Designing a minibinder against an S1 motif domain-containing protein

The target is an S1 motif domain-containing protein from Sulfolobaceae.

Target sequence: MFFDDFQVGQKWESKGRTITDADVVIFTGMTGALNPLFLDEEYGKKTRFKGRIVPGLLTASIAVGLTYQLSSDPFGEGFVALTRLEMDAKRPVKIGDTLKAVIEVTDKKEREKDGRVYLTIRTLNQLGEEVMTLKMEILCNKRS

Starting binder sequence: GMTASVEMKDPKYEDMEEEAEEFLREQADKVSSVFEMMMAAEQFLDFNGIDAIDVTITVEEDD

The predicted pose of the binder on its target:
């Protein structure tokens, strides 16, 4: 979407996405985050989480990915850059959890050649509990 | 310029906020994106045994 296409108060809800063991293996292998909390179930069982947990940044990446799948394509044509990200992990995410994103345009600030768009992505699990909130500032071109 | 702030939700980690932000200042010249800086923040948490649920991390690319 271009800057001009966003409206403050605009909302989307994504489809669900179940987190698999393969997701964690691929993410940790790609990033080097080879922590036993993500990869060793016997280790995880001895923690307060009582099993492996999904890396916080993987949850964030999936939530952003769910936003890409919206028919309106917020991060498509016109998107320039992510200029600010606040990540607030609220609850642990487990392998087998199903995540859904609720996306809202909270503000927009016009500039001379482009503009800044502010998004909040609330990530919910299968129980309707919020597991993560992302606050994003993106830079978008104008249509003209 | 890249900047980061770290807010610890658990009082037992409050002394770690300055240490985290100092580490991230050292990384700022080595990263090229908000996402890479967020990865550096997660590495600090992992190295110090701090769970992401105990922290709010904000990364911003300055004008």
């Amino acid at each position: 979407m271009f800057f001009d296409d966003f409206q403050v108060g605009q909302k989307w809800e994504s489809k669900g996405r179940t987190i698999t063991d393969a997701d964690v293996v691929i993410f940790t292998g790609m990033t080097g985050a080879l922590n036993p909390l993500f990869l060793d179930e016997e280790y995880g069982k001895k923690t307060r989480f009582k099993g492996r947990i999904v890396p916080g940044l993987l949850t964030a990446s999936i939530a952003v990915g769910l936003t890409y799948q919206l028919s309106s394509d917020p991060f498509g044509e016109g998107f320039v850059a992510l200029t600010r990200l606040e990540m607030d992990a609220k609850r642990p995410v487990k392998i087998g959890d199903t995540l859904k994103a609720v996306i809202e345009v909270t503000d927009k600030k016009e500039r001379e050649k482009d503009g800044r768009v502010y998004l909040t992505i609330r990530t919910l699990n299968q129980l309707g509990e919020e597991v993560m909130t992302l606050k994003m500032e993106i830079l978008c071109n104008k249509r003209s | 310029g890249m900047t980061a702030s770290v807010e610890m939700k658990d009082p037992k980690y409050e002394d770690m906020e300055e240490e985290a932000e100092e580490f991230l200042r050292e990384q700022a010249d080595k990263v090229s994106s908000v996402f890479e800086m967020m990865m550096a923040a997660e590495q600090f948490l992992d190295f110090n045994g701090i769970d992401a649920i105990d922290v709010t991390i904000t990364v911003e690319e300055d004008d």

All structures and effects on binding described here are computational predictions, not measurements.

The E60D variant is compared with the baseline, the best design so far, which for now is the starting binder. Its predicted binding is far worse. Binder E60, on the second strand, lies against target R84 and forms a salt bridge with it. Aspartate keeps the charge but is one carbon shorter, so reach may matter, although the variant cannot be placed reliably enough to show which contacts survive.

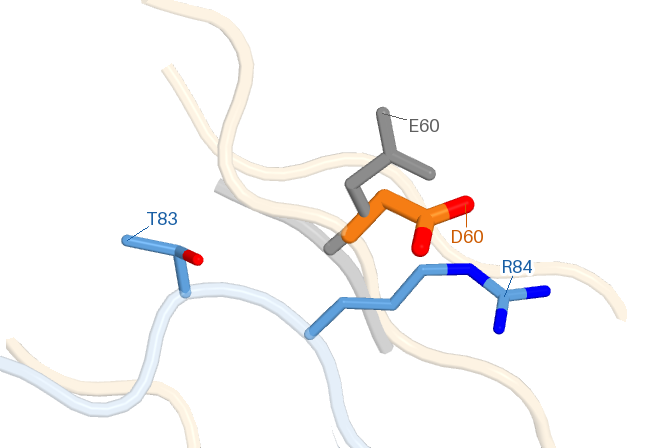
E60D laid onto the earlier design's pose near target T83 and R84, with the old side chain gray, the new one orange and target residues blue. In every panel, a dashed line is a polar contact in that particular model; only those that persist from model to model count as bonds in the text.

The D46T variant's predicted affinity for the target increases. On the binder's second helix, D46 only grazes target N35, whereas threonine settles against it. An uncharged side chain with a methyl group may fit more easily here. The gain comes even though binder D51 loses its salt bridge to target R48 and binder I53 leaves target A89. D46T joins the baseline.

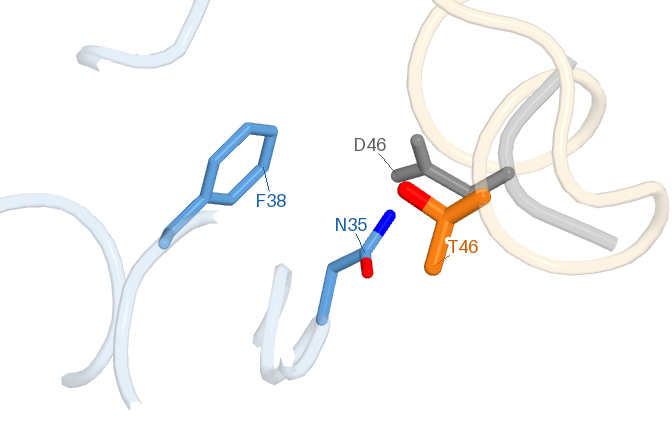
D46T, shown with target N35 and F38.

M38I, when placed in the baseline, shifts predicted binding sharply for the worse. Binder M38 extends from the second helix into a hydrophobic patch formed by target L57, L85 and M87. Isoleucine is also hydrophobic, but it is shorter and branches next to the backbone, which probably makes it a poor fit. No dependable bound arrangement emerges to confirm this.

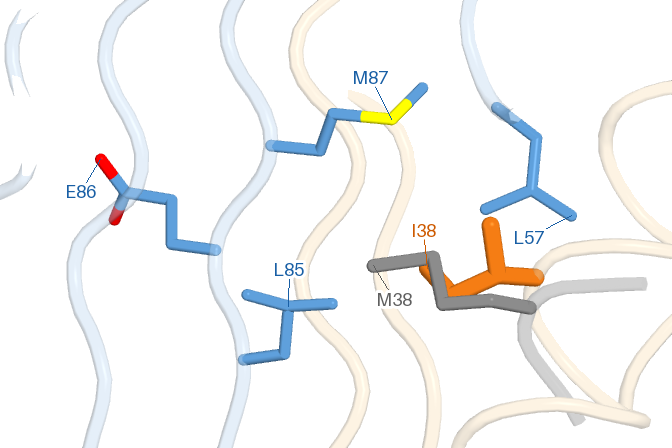
M38I, shown with target L57, L85, E86 and M87.

With M38G, binding is expected to fall far below the baseline. Glycine removes the side chain that meets target L57, L85 and M87, and its flexibility also tends to destabilize helices. Either effect could contribute, and the binder's position on the target is again uncertain.

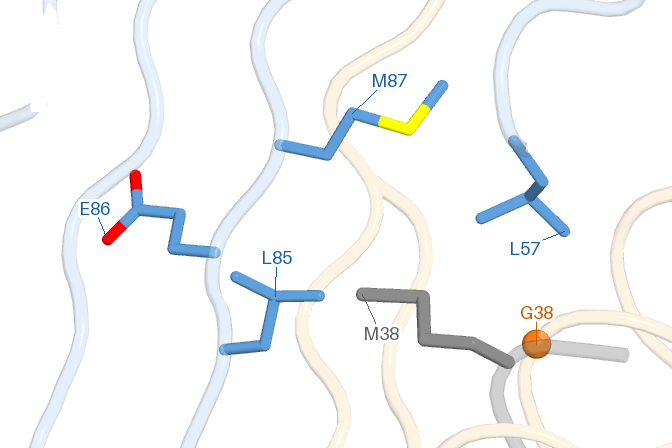
M38G, shown with target L57, L85, E86 and M87.

The M38F variant is judged worse than the baseline in predicted binding. Phenylalanine still reaches target L57, L85 and M87, which may be why it costs less than isoleucine or glycine. Together, these variants suggest that the patch needs a side chain long enough to fill it, and suits a flexible chain better than a rigid ring. M38 stays.

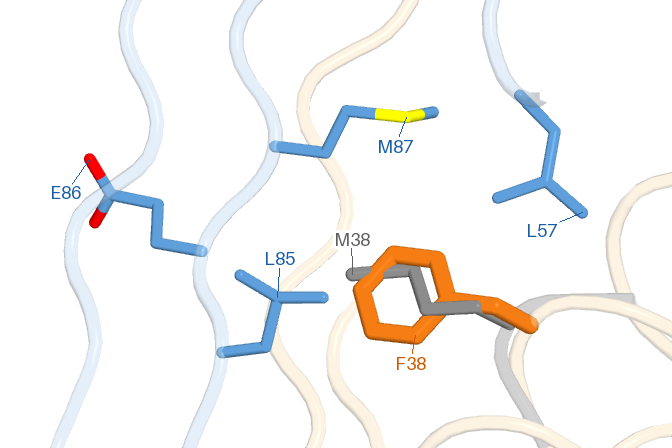
M38F, shown with target L57, L85, E86 and M87.

The T58H variant's computed affinity decreases. Binder T58, on the second strand, rests against both R84 and E86 of the target. Histidine stays in contact with E86 and adds a hydrogen bond to it, but loses R84. The new bond apparently does not make up for replacing a compact residue that is well suited to a strand.

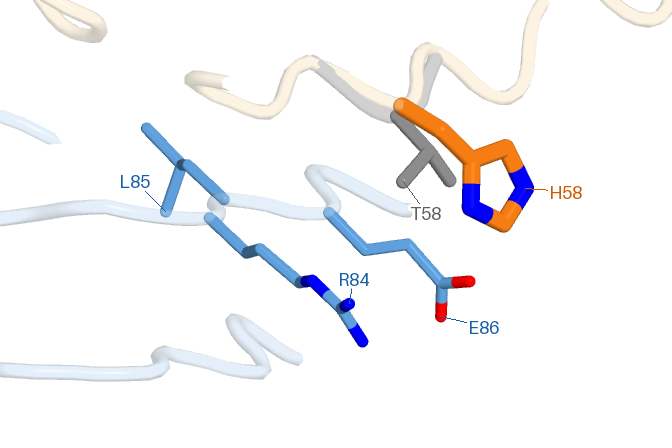
T58H, shown with target R84, L85 and E86.

Placing E60L in the baseline strongly weakens predicted binding. Leucine still lies against target R84 but cannot form the salt bridge. New contacts elsewhere, a hydrogen bond from binder Q43 to the backbone of target T31 and contact between binder T46 and target A33, do not rescue it. Read alongside E60D, this suggests that the position needs both the charge and the length of glutamate.

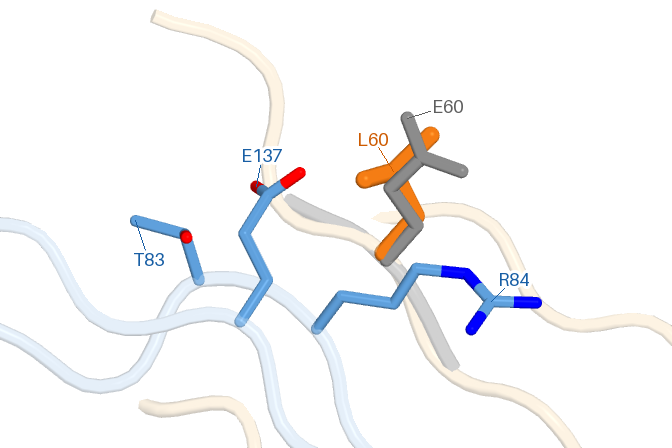
E60L, shown with target T83, R84 and E137.

With I53Q, binding is expected to drop steeply relative to the baseline. Binder I53 sits in a loop and touches target F49, K90 and R91. Glutamine keeps R91 and picks up P92, but gives up F49 and K90. The likely cost is the loss of hydrophobic contact with the F49 ring, and the return of the salt bridge between binder D51 and target R48 does not offset it.

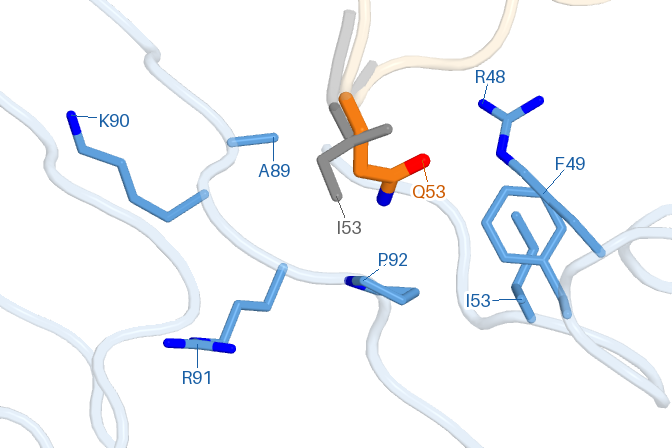
Binder I53Q, shown with the target's R48, F49, I53, A89, K90, R91 and P92.

The Q43N variant's predicted binding is judged better than the baseline's. Binder Q43, on the second helix, has no consistent partner, and the shorter asparagine only brushes target T31 and A33. More happens elsewhere: binder E42 gains contact with target G56, binder T46 with target F38, and binder I53 trades target K90 for A89. The benefit may therefore come from a small adjustment in how the binder sits. Q43N is carried forward alongside D46T.

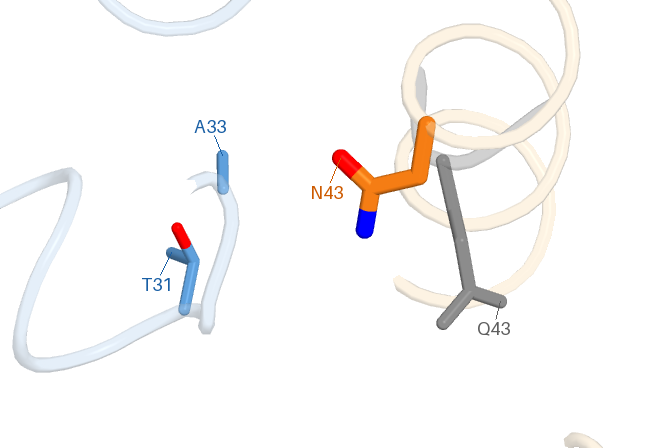
Q43N, shown with target T31 and A33.

The I53V variant's modelled affinity falls sharply. In the current baseline, binder I53 touches target F49, A89, R91 and P92. Valine, one carbon smaller, keeps the others but no longer reaches F49, and binder E42 also loses its contact with target G56. Both replacements at this position give up F49, which points to that ring as an important partner.

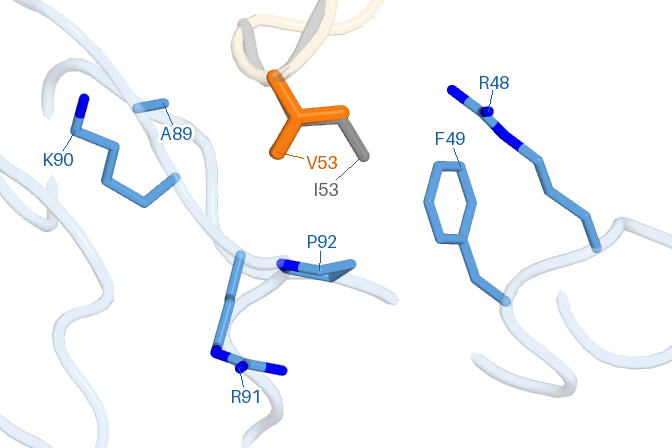
I53V, shown with target R48, F49, A89, K90, R91 and P92.

D51A, when added to the baseline, shifts predicted binding favorably. Binder D51, in the same loop as I53, lies against target F49 and has no salt bridge in this baseline. Alanine keeps the F49 contact, and plausibly helps by removing an unpaired charge from beside a hydrophobic ring. Although binder E42 loses its side-chain contact with target L57, the baseline now becomes D46T+Q43N+D51A.

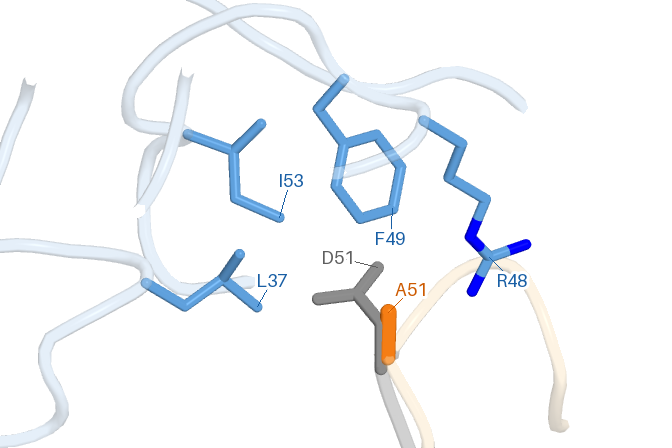
D51A, shown with the target's L37, R48, F49 and I53.

With D54S, binding is expected to decrease greatly. Binder D54, another loop residue, forms a salt bridge with target R48, whereas the short, neutral serine hardly reaches it. Binder I53 regains contact with target K90, but that does not compensate. Unlike the charge just removed at position 51, this one has a partner and appears to be needed.

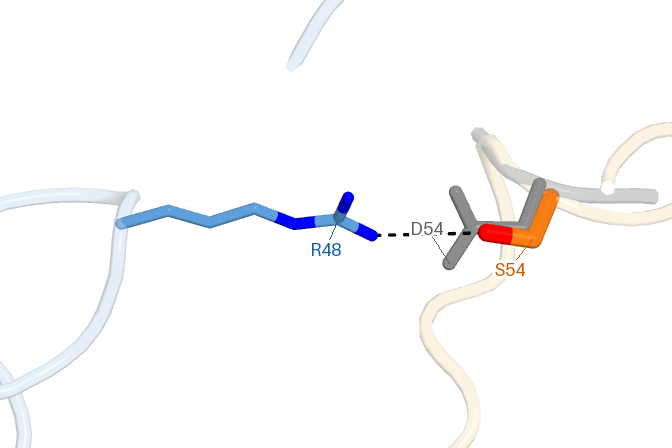
D54S, shown with target R48.

The I57S variant comes out worse than the baseline in predicted binding. Binder I57, on the second strand, makes a backbone-to-backbone hydrogen bond with target M87, and serine preserves it. The contacts therefore do not explain the loss. Isoleucine favors strand geometry more than serine does and may help hold this segment in shape.

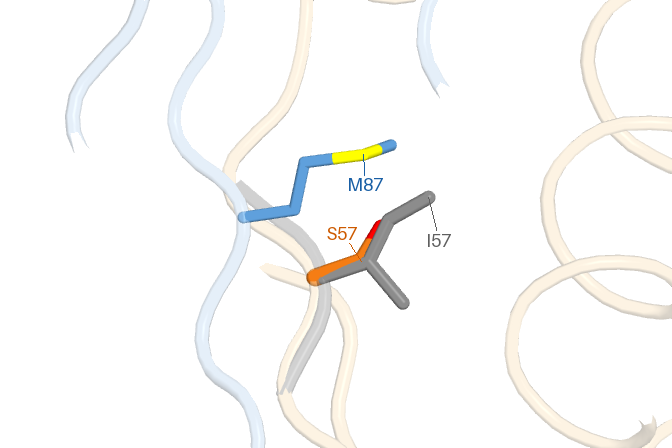
I57S, shown with target M87.

The E42Y variant's predicted affinity decreases. From the second helix, binder E42 touches target G56 and hydrogen bonds to the backbone of G56 and L57. Tyrosine lies against target G56, L57 and M87 but loses those bonds, and binder M38 loses contact with target L57. The ring seems to sacrifice a good polar match while intruding on the space that methionine uses.

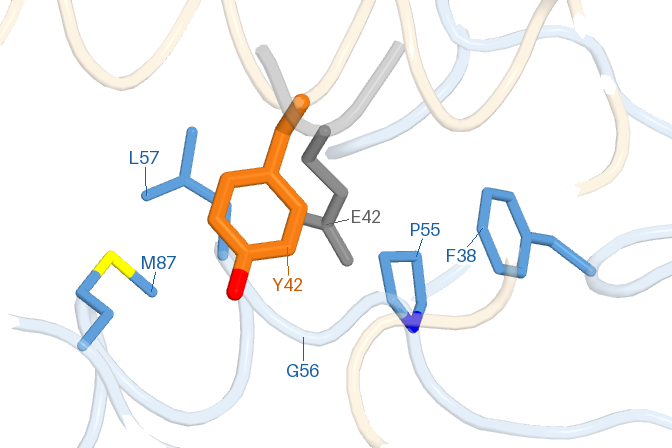
E42Y, shown with target F38, P55, G56, L57 and M87.

E61V, when placed in the baseline, leaves predicted binding about where it was. Binder E61 pairs with target T83 through a backbone hydrogen bond, which valine makes too, so the side chain probably matters little. Binder V34 loses contact with target T83 at no evident cost. With nothing gained, the change is not kept.

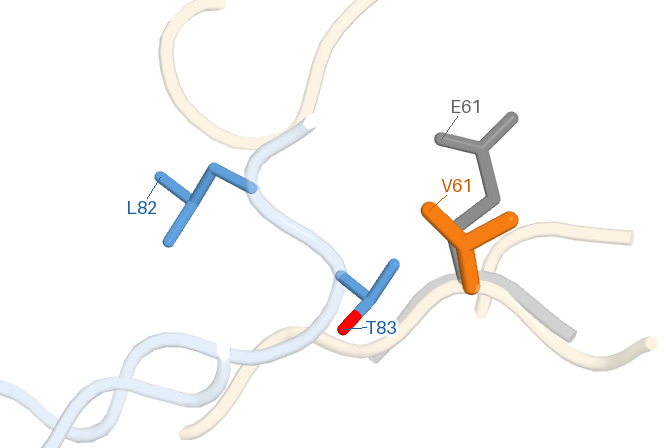
E61V, shown with target L82 and T83.

With I57F, binding is expected to end up far below the baseline. Phenylalanine keeps the backbone hydrogen bond to target M87 and adds side-chain contact with it, so the contacts alone do not account for the drop. The ring may crowd the interface or the binder's own core. Since serine also fares worse, this position seems sensitive to side-chain size and shape.

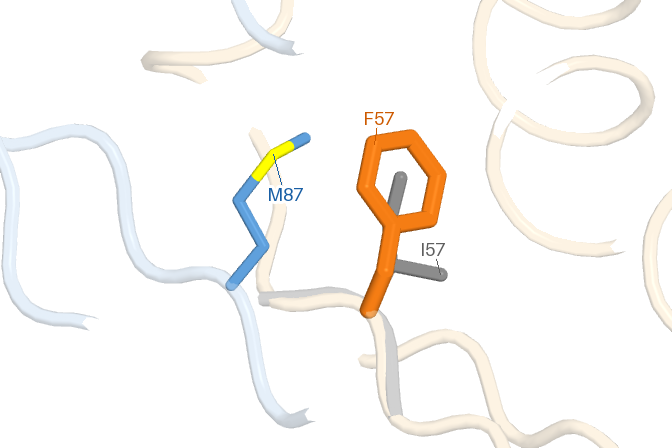
I57F, shown with target M87.

The best design overall is D46T+Q43N+D51A. Its interface is modelled with confidence, and it is predicted to bind far better than the starting binder.

Final binder sequence: GMTASVEMKDPKYEDMEEEAEEFLREQADKVSSVFEMMMAAENFLTFNGIAAIDVTITVEEDD

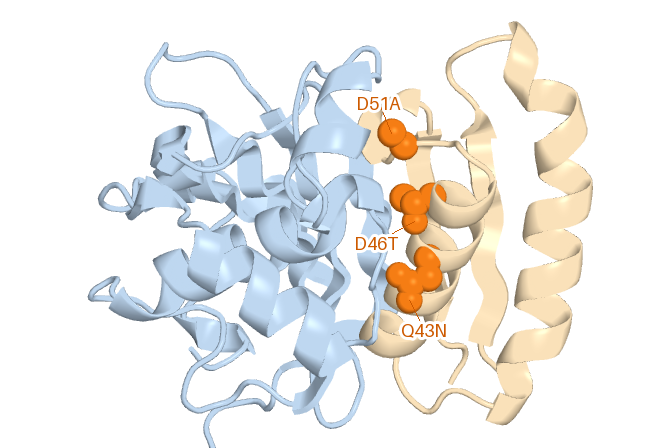
The whole final complex, with the target pale blue, the binder pale orange and the side chains that differ from the start as orange spheres.

For this target, the predictions favor a binder that pairs a strand with the target's own, using the backbones of binder I57, V59 and E61 to meet target M87, L85 and T83. Along that strand they prefer isoleucine at 57 to serine or phenylalanine, and compact threonine at 58 to histidine, while position 61 tolerates valine. Beside the strand, the binder's second helix covers a hydrophobic surface. Its long, flexible M38 fills the patch at target L57, L85 and M87, supported by binder V34, F35 and M39, which were not varied. In the binder's loop, position 53 appears to need a hydrophobic side chain long enough to reach target F49.

The predictions also favor acidic residues where they have definite partners: binder E60 with target R84, binder D54 with target R48, and binder E42 with the backbone of target G56 and L57. Elsewhere they prefer modest, uncharged side chains, with binder N43 at target A33, binder T46 at target N35 and F38, and binder A51 at target F49. What they disfavor is shortening or neutralizing the salt-bridging residues 54 and 60, shrinking the hydrophobic anchors 38 and 53, and putting bulky rings at 38, 42, 57 or 58, even when a ring adds a contact.